Nanobody substitutions against a streptococcal GNAT-family acetyltransferase

Target sequence: MQIRTIIEKDYEQVLALQNHIWTPYNSPVFDQKWTVDDILKRRGSRADILIAVENDLVLGMLSYNPMYPFEQGDHVVTFGLAVHPNAQGKGVGKALLLAFFELAHSLDFLKISMHVTAGNSSAIALYEKMGFQLEAKLEGNLRINGVFHDNLMYGKWLEGQDA

Starting nanobody: QVQLQESGGGLVQPGGSLRLSCAASGSTFSSYTMGWYRQPPGKQREWVATITKFDLTNYADSVKGRFAISRDNAKNTVYLQMNDLKPEDTAVYYCNAAKRSRESWGQGTQVTVSS

A model of the two together, with the target as the first chain:
């Protein structure tokens, strides 16, 4: 299993993964479909997509970008993580996160911050195992199919941060 | 602030090669993420390549496999090796030094690929 940055030959499999995996229980934007343009918009010097690949099959993806558009928050990066259902239990999420921690540090990010829907127990368990800590519970901040869901904020400081 | 000066641009035939250089001064070069951007005629500036302070590289799709970014911290210089040049690579190429959202830009060097 190899972790690397996305290239054009990967786009078809990444679109298939992104457009198939999301449900009301694991994403507040579960019904949004990506096109190639959505991939291109997420690629640049401080934002891109990491993929896990084995035998030319995309097993998972991690999309990252600066969390805030302003200088006072430019040390914070956020991400989304998707693992192919057929690749569960192979350590794909952990491998993507470890590669992302090194890459984010190399880009001078100091902190990772992200949202996760409270019902996404498997993602929460992974994030806590990887050293993320709960920082906020936003009660009922998502309304999906007429049901209110809590939105959680998790954070992790990267090594070498100075205020 | 870091000051940046590009060189190595010019006129080249399709399929040819050029090596751009960007000399940096006035700051600690090794702590910056260095990059190349380009502005094609009549278009907005677009990202081409990045090299982090840990020498991790990344490229735009249009140049992957043809261009190579590198850095020499002893000389405070970043390079862009451009191979198999195509007419669509014609642009002003800009060097960039970034620390998070803080950026410094060179004045640019013209690359023209013409048959």
């Amino acid at each position: 299993m190899q972790i690397r940055t996305i290239i054009e030959k990967d786009y078809e499999q990444v679109l298939a993964l992104q457009n198939h995996i999301w449900t009301p229980y694991n994403s507040p934007v579960f019904d949004q479909k990506w096109t190639v343009d959505d991939i291109l918009k997420r690629r640049g010097s401080r934002a891109d997509i990491l993929i896990a690949v084995e035998n030319d099959l995309v097993l998972g993806m991690l999309s990252y970008n600066p969390m805030y558009p302003f200088e006072q928050g430019d040390h914070v990066v956020t991400f989304g993580l998707a693992v192919h259902p057929n690749a569960q239990g192979k350590g794909v999420g952990k491998a993507l996160l470890l590669a992302f921690f090194e890459l984010a540090h190399s880009l001078d990010f100091l902190k990772i911050s992200m949202h996760v829907t409270a019902g996404n127990s498997s993602a929460i368990a992974l994030y806590e195992k990887m050293g993320f800590q709960l920082e906020a519970k936003l009660e009922g901040n998502l309304r999906i199919n007429g049901v209110f869901h809590d939105n959680l904020m998790y954070g992790k400081w990267l090594e070498g941060q100075d205020a | 602030q870091v000051q940046l000066q590009e060189s190595g641009g010019g006129l080249v035939q399709p399929g040819g090669s050029l090596r751009l250089s960007c000399a940096a001064s006035g700051s600690t070069f090794s702590s910056y993420t260095m990059g190349w951007y380009r502005q094609p005629p009549g278009k907005q500036r677009e990202w081409v390549a990045t090299i982090t302070k840990f020498d991790l590289t990344n490229y735009a799709d249009s140049v992957k496999g043809r261009f190579a970014i590198s850095r020499d911290n002893a000389k405070n210089t970043v390079y862009l090796q451009m191979n198999d040049l195509k007419p669509e690579d014609t642009a002003v190429y800009y060097c960039n030094a970034a620390k998070r959202s803080r950026e410094s830009w060179g004045q640019g060097t013209q690359v023209t690929v013409s048959s």

The site on this Streptococcus acetyltransferase includes a loop at Arg43 to Arg46, a loop carrying Glu71 and Asp74, and a helix running through Leu103 to Leu107, followed by Asp108. Numbering is sequential along each chain rather than by an antibody scheme. All structures and binding effects here are computed, and none is measured. The starting nanobody is the first lead.

1. Q: The binder's Ser31 (CDR1) has no steady contact, while Lys99 (CDR3) rests against target Asp108. What do S31L and K99T do together? A: Computed binding goes down sharply, and no reliable pose emerges. Removing a positive charge beside Asp108 may be responsible, but the substitutions are not tested separately.

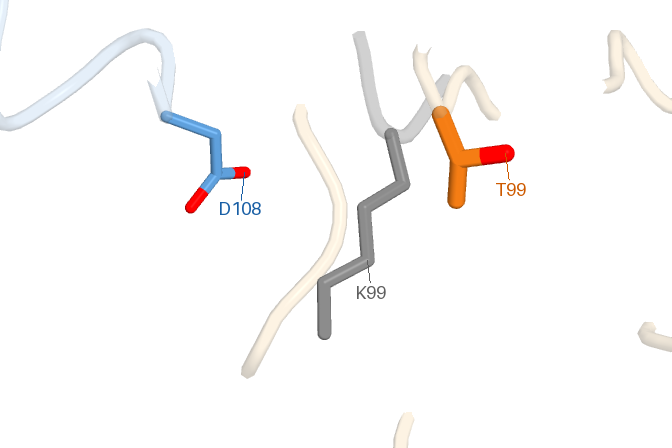
K99T is overlaid on the starting pose near Asp108, with the old side chain gray, the new one orange and target residues blue. Only one of the repeated predictions is pictured each time, with dashes for its possible hydrogen bonds; the description keeps to bonds found in a majority of the models.

2. Q: In CDR2, Thr50 touches target Ser45 and Leu56 touches target Leu103. How do T50Q and L56I fare? A: The pair is favored by the calculation and becomes the current lead. Gln50 hydrogen-bonds to the Ser45 backbone, and Ile56 meets target Glu102 as well as Leu103. Glutamine's longer polar reach may help, though this design cannot apportion the credit.

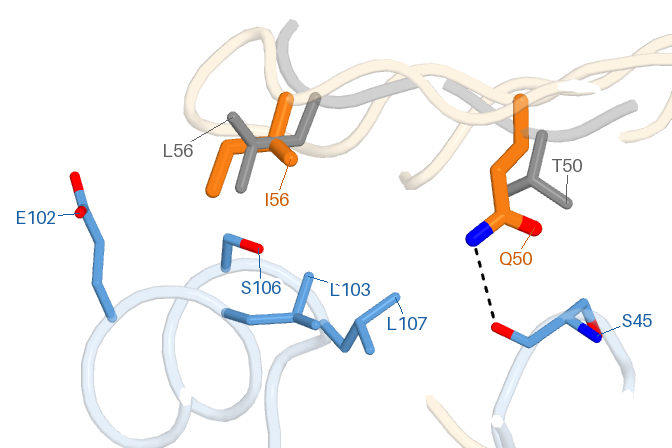
T50Q and L56I are shown with target Ser45, Glu102 and Leu103.

3. Q: Phe54 in CDR2 lies against His105 and Ser106 of the target helix. What follows from F54T? A: This design scores above the current lead and replaces it. Thr54 touches only Ser106, which binder Ile56 now also reaches. A bulky aromatic ring probably suits this polar end of the helix less well.

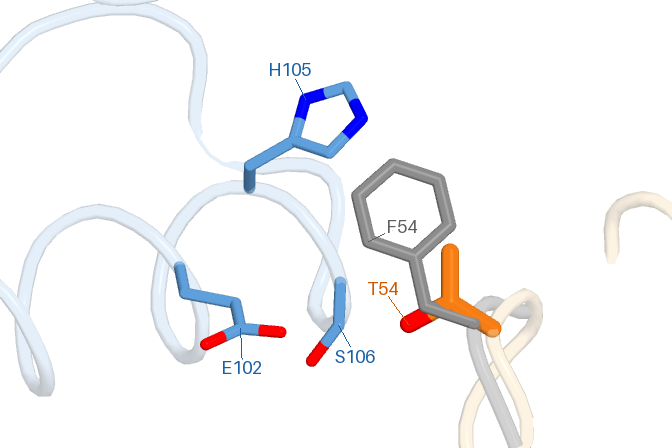
F54T is shown beside target His105 and Ser106.

4. Q: Binder Thr54 touches target Ser106. What if T54D puts a charge there? A: The result is expected to be a weaker binder. Asp54 keeps that contact and adds a hydrogen bond to target His105, but the cost of stripping water from a carboxylate may outweigh the gain.

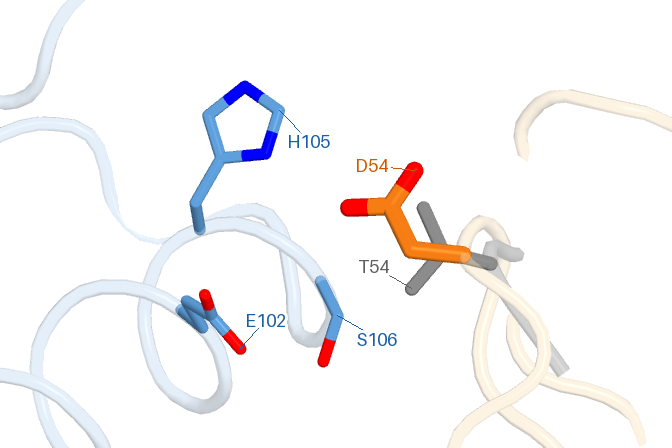
T54D is shown with target Glu102, His105 and Ser106.

5. Q: In the current lead, Lys99 forms a salt bridge with target Asp108. How does K99R compare? A: It ranks lower. Arg99 keeps the bridge, but contacts shift elsewhere: binder Arg100 loses its bridge to target Asp74, and framework Asp61 its hydrogen bond to target Tyr11. The larger charged group may disturb the fit.

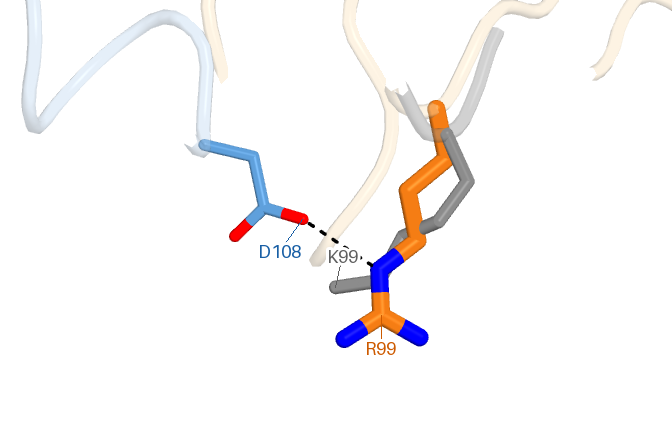
K99R is shown next to target Asp108.

6. Q: Binder Lys99 pairs with target Asp108, and Ser101 hydrogen-bonds to target Asp74 through both side chain and backbone. What comes of K99N with S101G? A: The calculation strongly disfavors them and finds no dependable pose. A charge and a hydroxyl disappear together, plausibly loosening CDR3 from both aspartates.

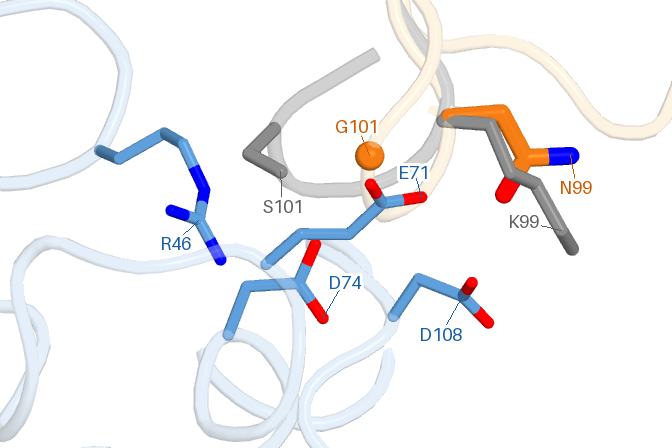
K99N and S101G are overlaid on the lead's pose near target Asp74 and Asp108.

7. Q: Binder Arg100 forms salt bridges with target Asp74 and Asp108 and touches His75, while its neighbor Ser101 bonds to Asp74. What about R100S with S101A? A: This design scores far below the current lead, and its placement is uncertain. Serine cannot span the aspartates and alanine has no hydroxyl, so either loss could matter.

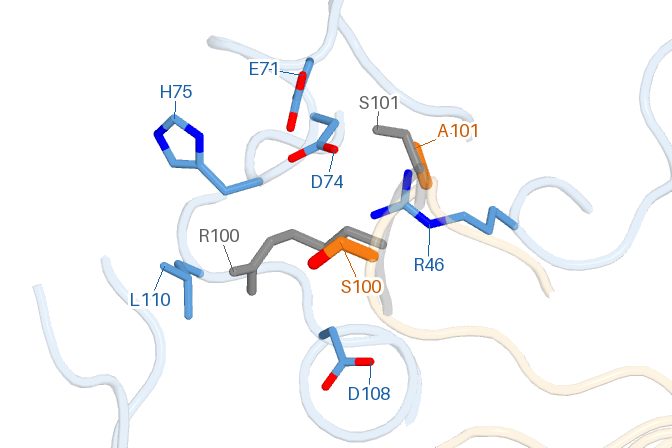
R100S and S101A are shown with target Asp74, His75 and Asp108.

8. Q: In CDR2, Thr54 contacts target Ser106, and Ile56 contacts Leu103 and Ser106. How do T54L and I56L compare? A: Computed binding is essentially unchanged, and the current lead stays. Both leucines keep those contacts, and Leu56 adds target Glu102. The helix surface seems to accept either pair of uncharged, nonaromatic side chains.

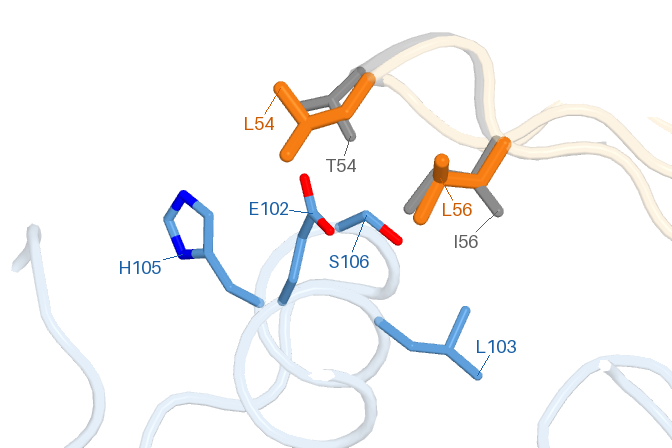
T54L and I56L are shown against target Glu102, Leu103 and Ser106.

9. Q: Thr33 in CDR1 only grazes target Ser106 and Leu107, and binder Ser101 bonds to target Asp74. What happens with T33F and S101N? A: The design ranks much lower and has no credible pose. The ring might crowd the interface, or asparagine might fit Asp74 poorly; the two effects cannot be separated.

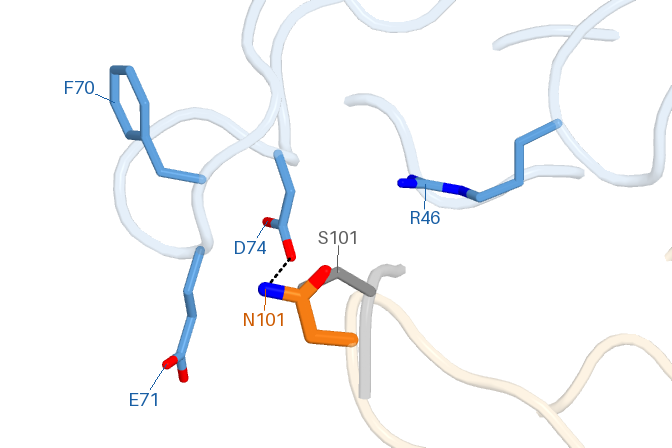
S101N is shown near target Glu71 and Asp74.

10. Q: Thr52 in CDR2 hydrogen-bonds to target Ser106 and touches Leu107, while binder Arg100 bridges target Asp74 and Asp108. What do T52S and R100Y yield? A: A much weaker binder is predicted, in a different pose. Ser52 scarcely reaches the helix, and Tyr100 lies against target Pro69, Phe70, Glu71 and Asp74. Losing arginine's charge may contribute, as may losing threonine's methyl group.

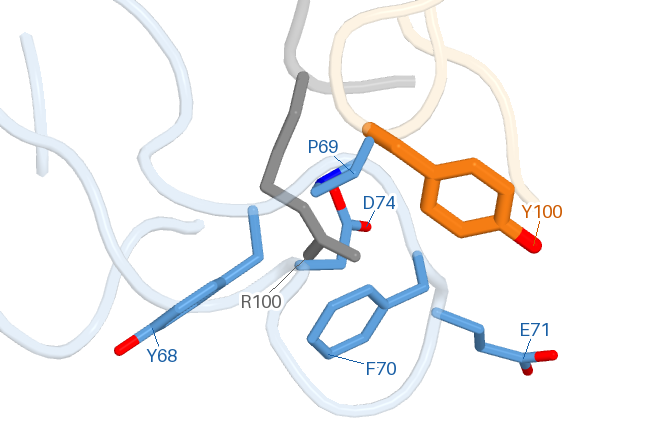
R100Y is shown with target Pro69, Phe70, Glu71 and Asp74, the old binder overlaid on the new pose.

11. Q: Binder Ile56 sits against target Leu103 and Ser106. What does I56L do alone? A: It scores level with the current lead, which is retained. Leu56 makes the same contacts, so branching appears unimportant. This suggests that Gln50 supplied the gain in design 2, and that Leu54 roughly matches Thr54 in design 8.

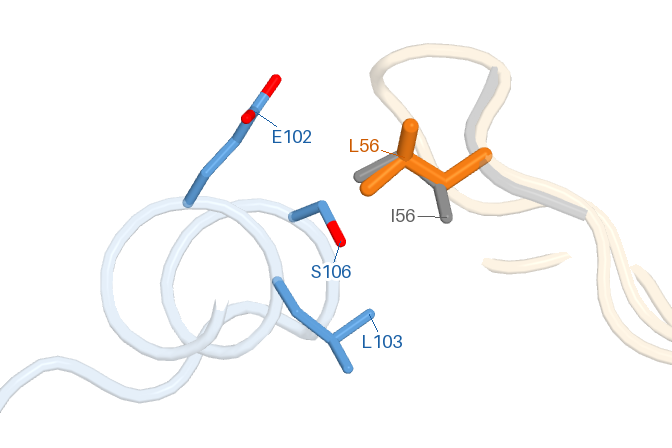
I56L is shown beside target Leu103 and Ser106.

12. Q: In CDR2, Lys53 forms a salt bridge with target Asp108, and both it and Thr54 touch target Ser106. What is the effect of K53D with T54S? A: Computed binding falls steeply, leaving no trustworthy pose. Repulsion between Asp53 and Asp108 is a likely cause, although a role for Ser54 cannot be excluded.

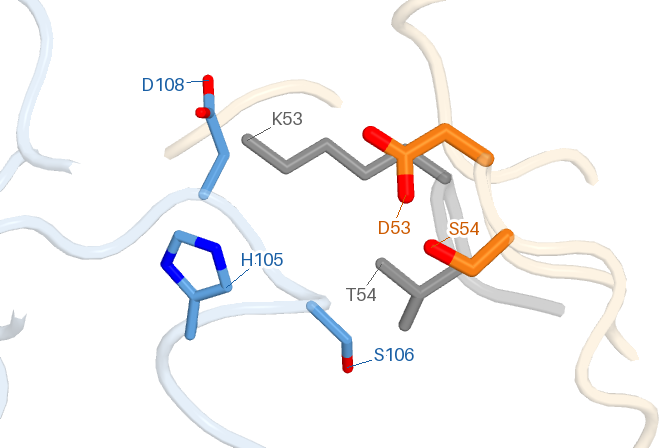
K53D and T54S are shown with target His105, Ser106 and Asp108.

13. Q: Binder Ser101 offers its hydroxyl and backbone to target Asp74. How does S101Q fare? A: It is disfavored by the calculation. Gln101 keeps the backbone bond, but its side chain bonds to the backbone of target Pro69 instead and touches Phe70. Binder Arg100 also loses its bridge to Asp74. Glutamine is probably too long to replace serine's close hydrogen bond.

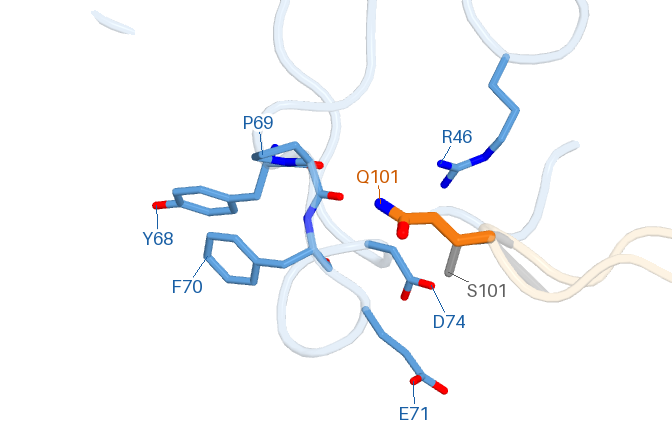
S101Q is shown with target Pro69, Phe70 and Asp74.

14. Q: In CDR3, Arg100 pairs with target Asp74 and Asp108, and Arg102 with target Glu71. Where do R100Y and R102D rank? A: They rank far lower, with no convincing pose. Together they remove two positive charges and add a negative one, which probably conflicts with this acidic patch.

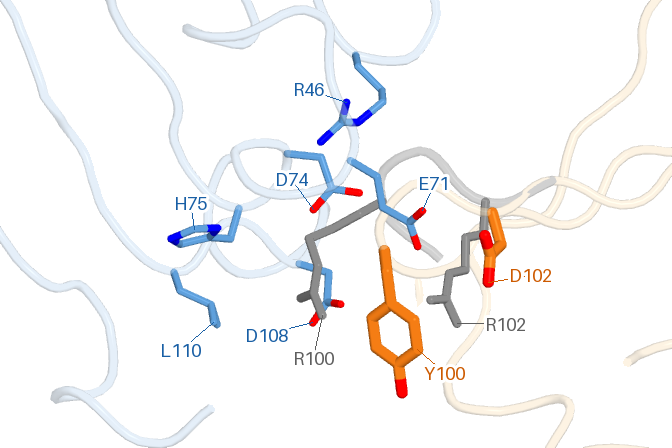
R100Y and R102D are overlaid on the lead's pose near target Glu71, Asp74 and Asp108.

15. Q: Binder Ser101 hydrogen-bonds to target Asp74. What does S101T change? A: The calculation shows no clear preference, so Ser101 stays. Thr101 preserves both the side-chain and backbone bonds, supporting the idea that a short hydroxyl-bearing residue suits this spot.

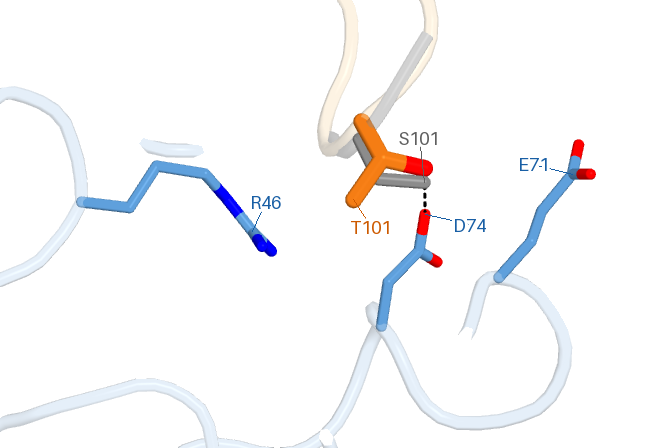
S101T is shown near target Glu71 and Asp74.

16. Q: Binder Thr33 just brushes target Ser106 and Leu107, and Gln50 bonds to the backbone of target Ser45. What do T33L and Q50T do? A: Computed binding goes up, making this the current lead. Leu33 nestles against target Ser45, Arg46 and Leu107, while the restored Thr50 touches Ser45 without the hydrogen bond. Leucine plausibly fills space between loop and helix, though it is never tested alone.

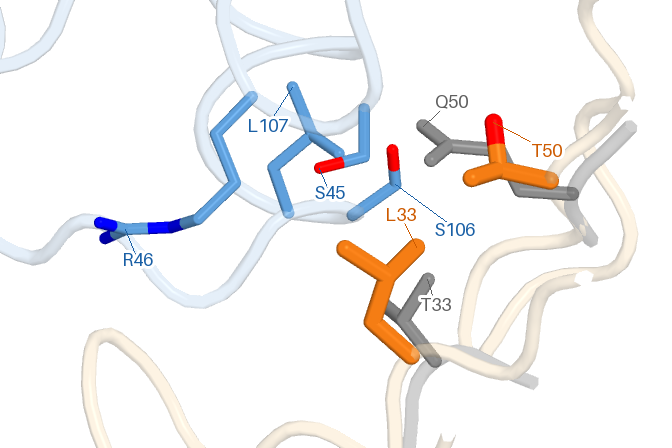
T33L and Q50T are shown with target Ser45, Arg46 and Leu107.

Design 16 is the best overall. It differs from the start by T33L, F54T and L56I and is expected to be a much stronger binder, although its modelled interface is only moderately confident.

Final nanobody: QVQLQESGGGLVQPGGSLRLSCAASGSTFSSYLMGWYRQPPGKQREWVATITKTDITNYADSVKGRFAISRDNAKNTVYLQMNDLKPEDTAVYYCNAAKRSRESWGQGTQVTVSS

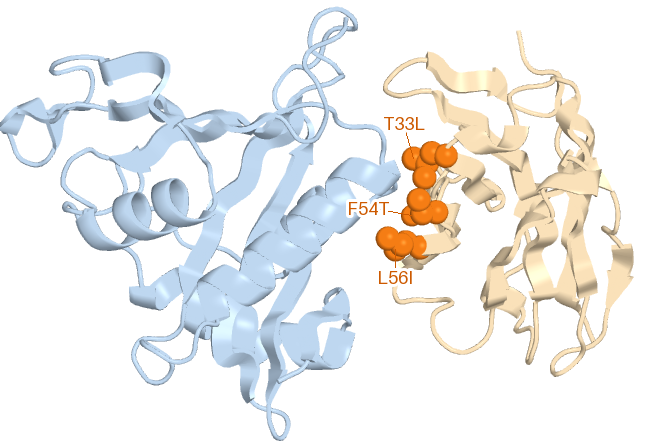
The final complex has the target in pale blue, the binder in pale orange and the side chains that differ from the start as orange spheres.

Against this target, the predictions favor positive charge facing the acidic patch: binder Lys53, Lys99 and Arg100 at target Asp108, and Arg102 at target Glu71. Lysine is preferred over arginine at binder position 99, and position 101 suits serine or threonine for bonding to target Asp74. Every design that removes one of these charges ranks far lower, though each also carries a second substitution.

Along the target helix, the predictions favor threonine or leucine at binder position 54 and isoleucine or leucine at 56, with Thr52 retained. Leu33, paired with Thr50, links the target's Ser45 loop to Leu107. Binder Tyr37, Trp47, Asn58, Asp61 and Lys64 complete the modelled interface but are untested. The choices to avoid are phenylalanine or aspartate at 54, glutamine at 101 and, more tentatively, acidic residues facing the target's carboxylates.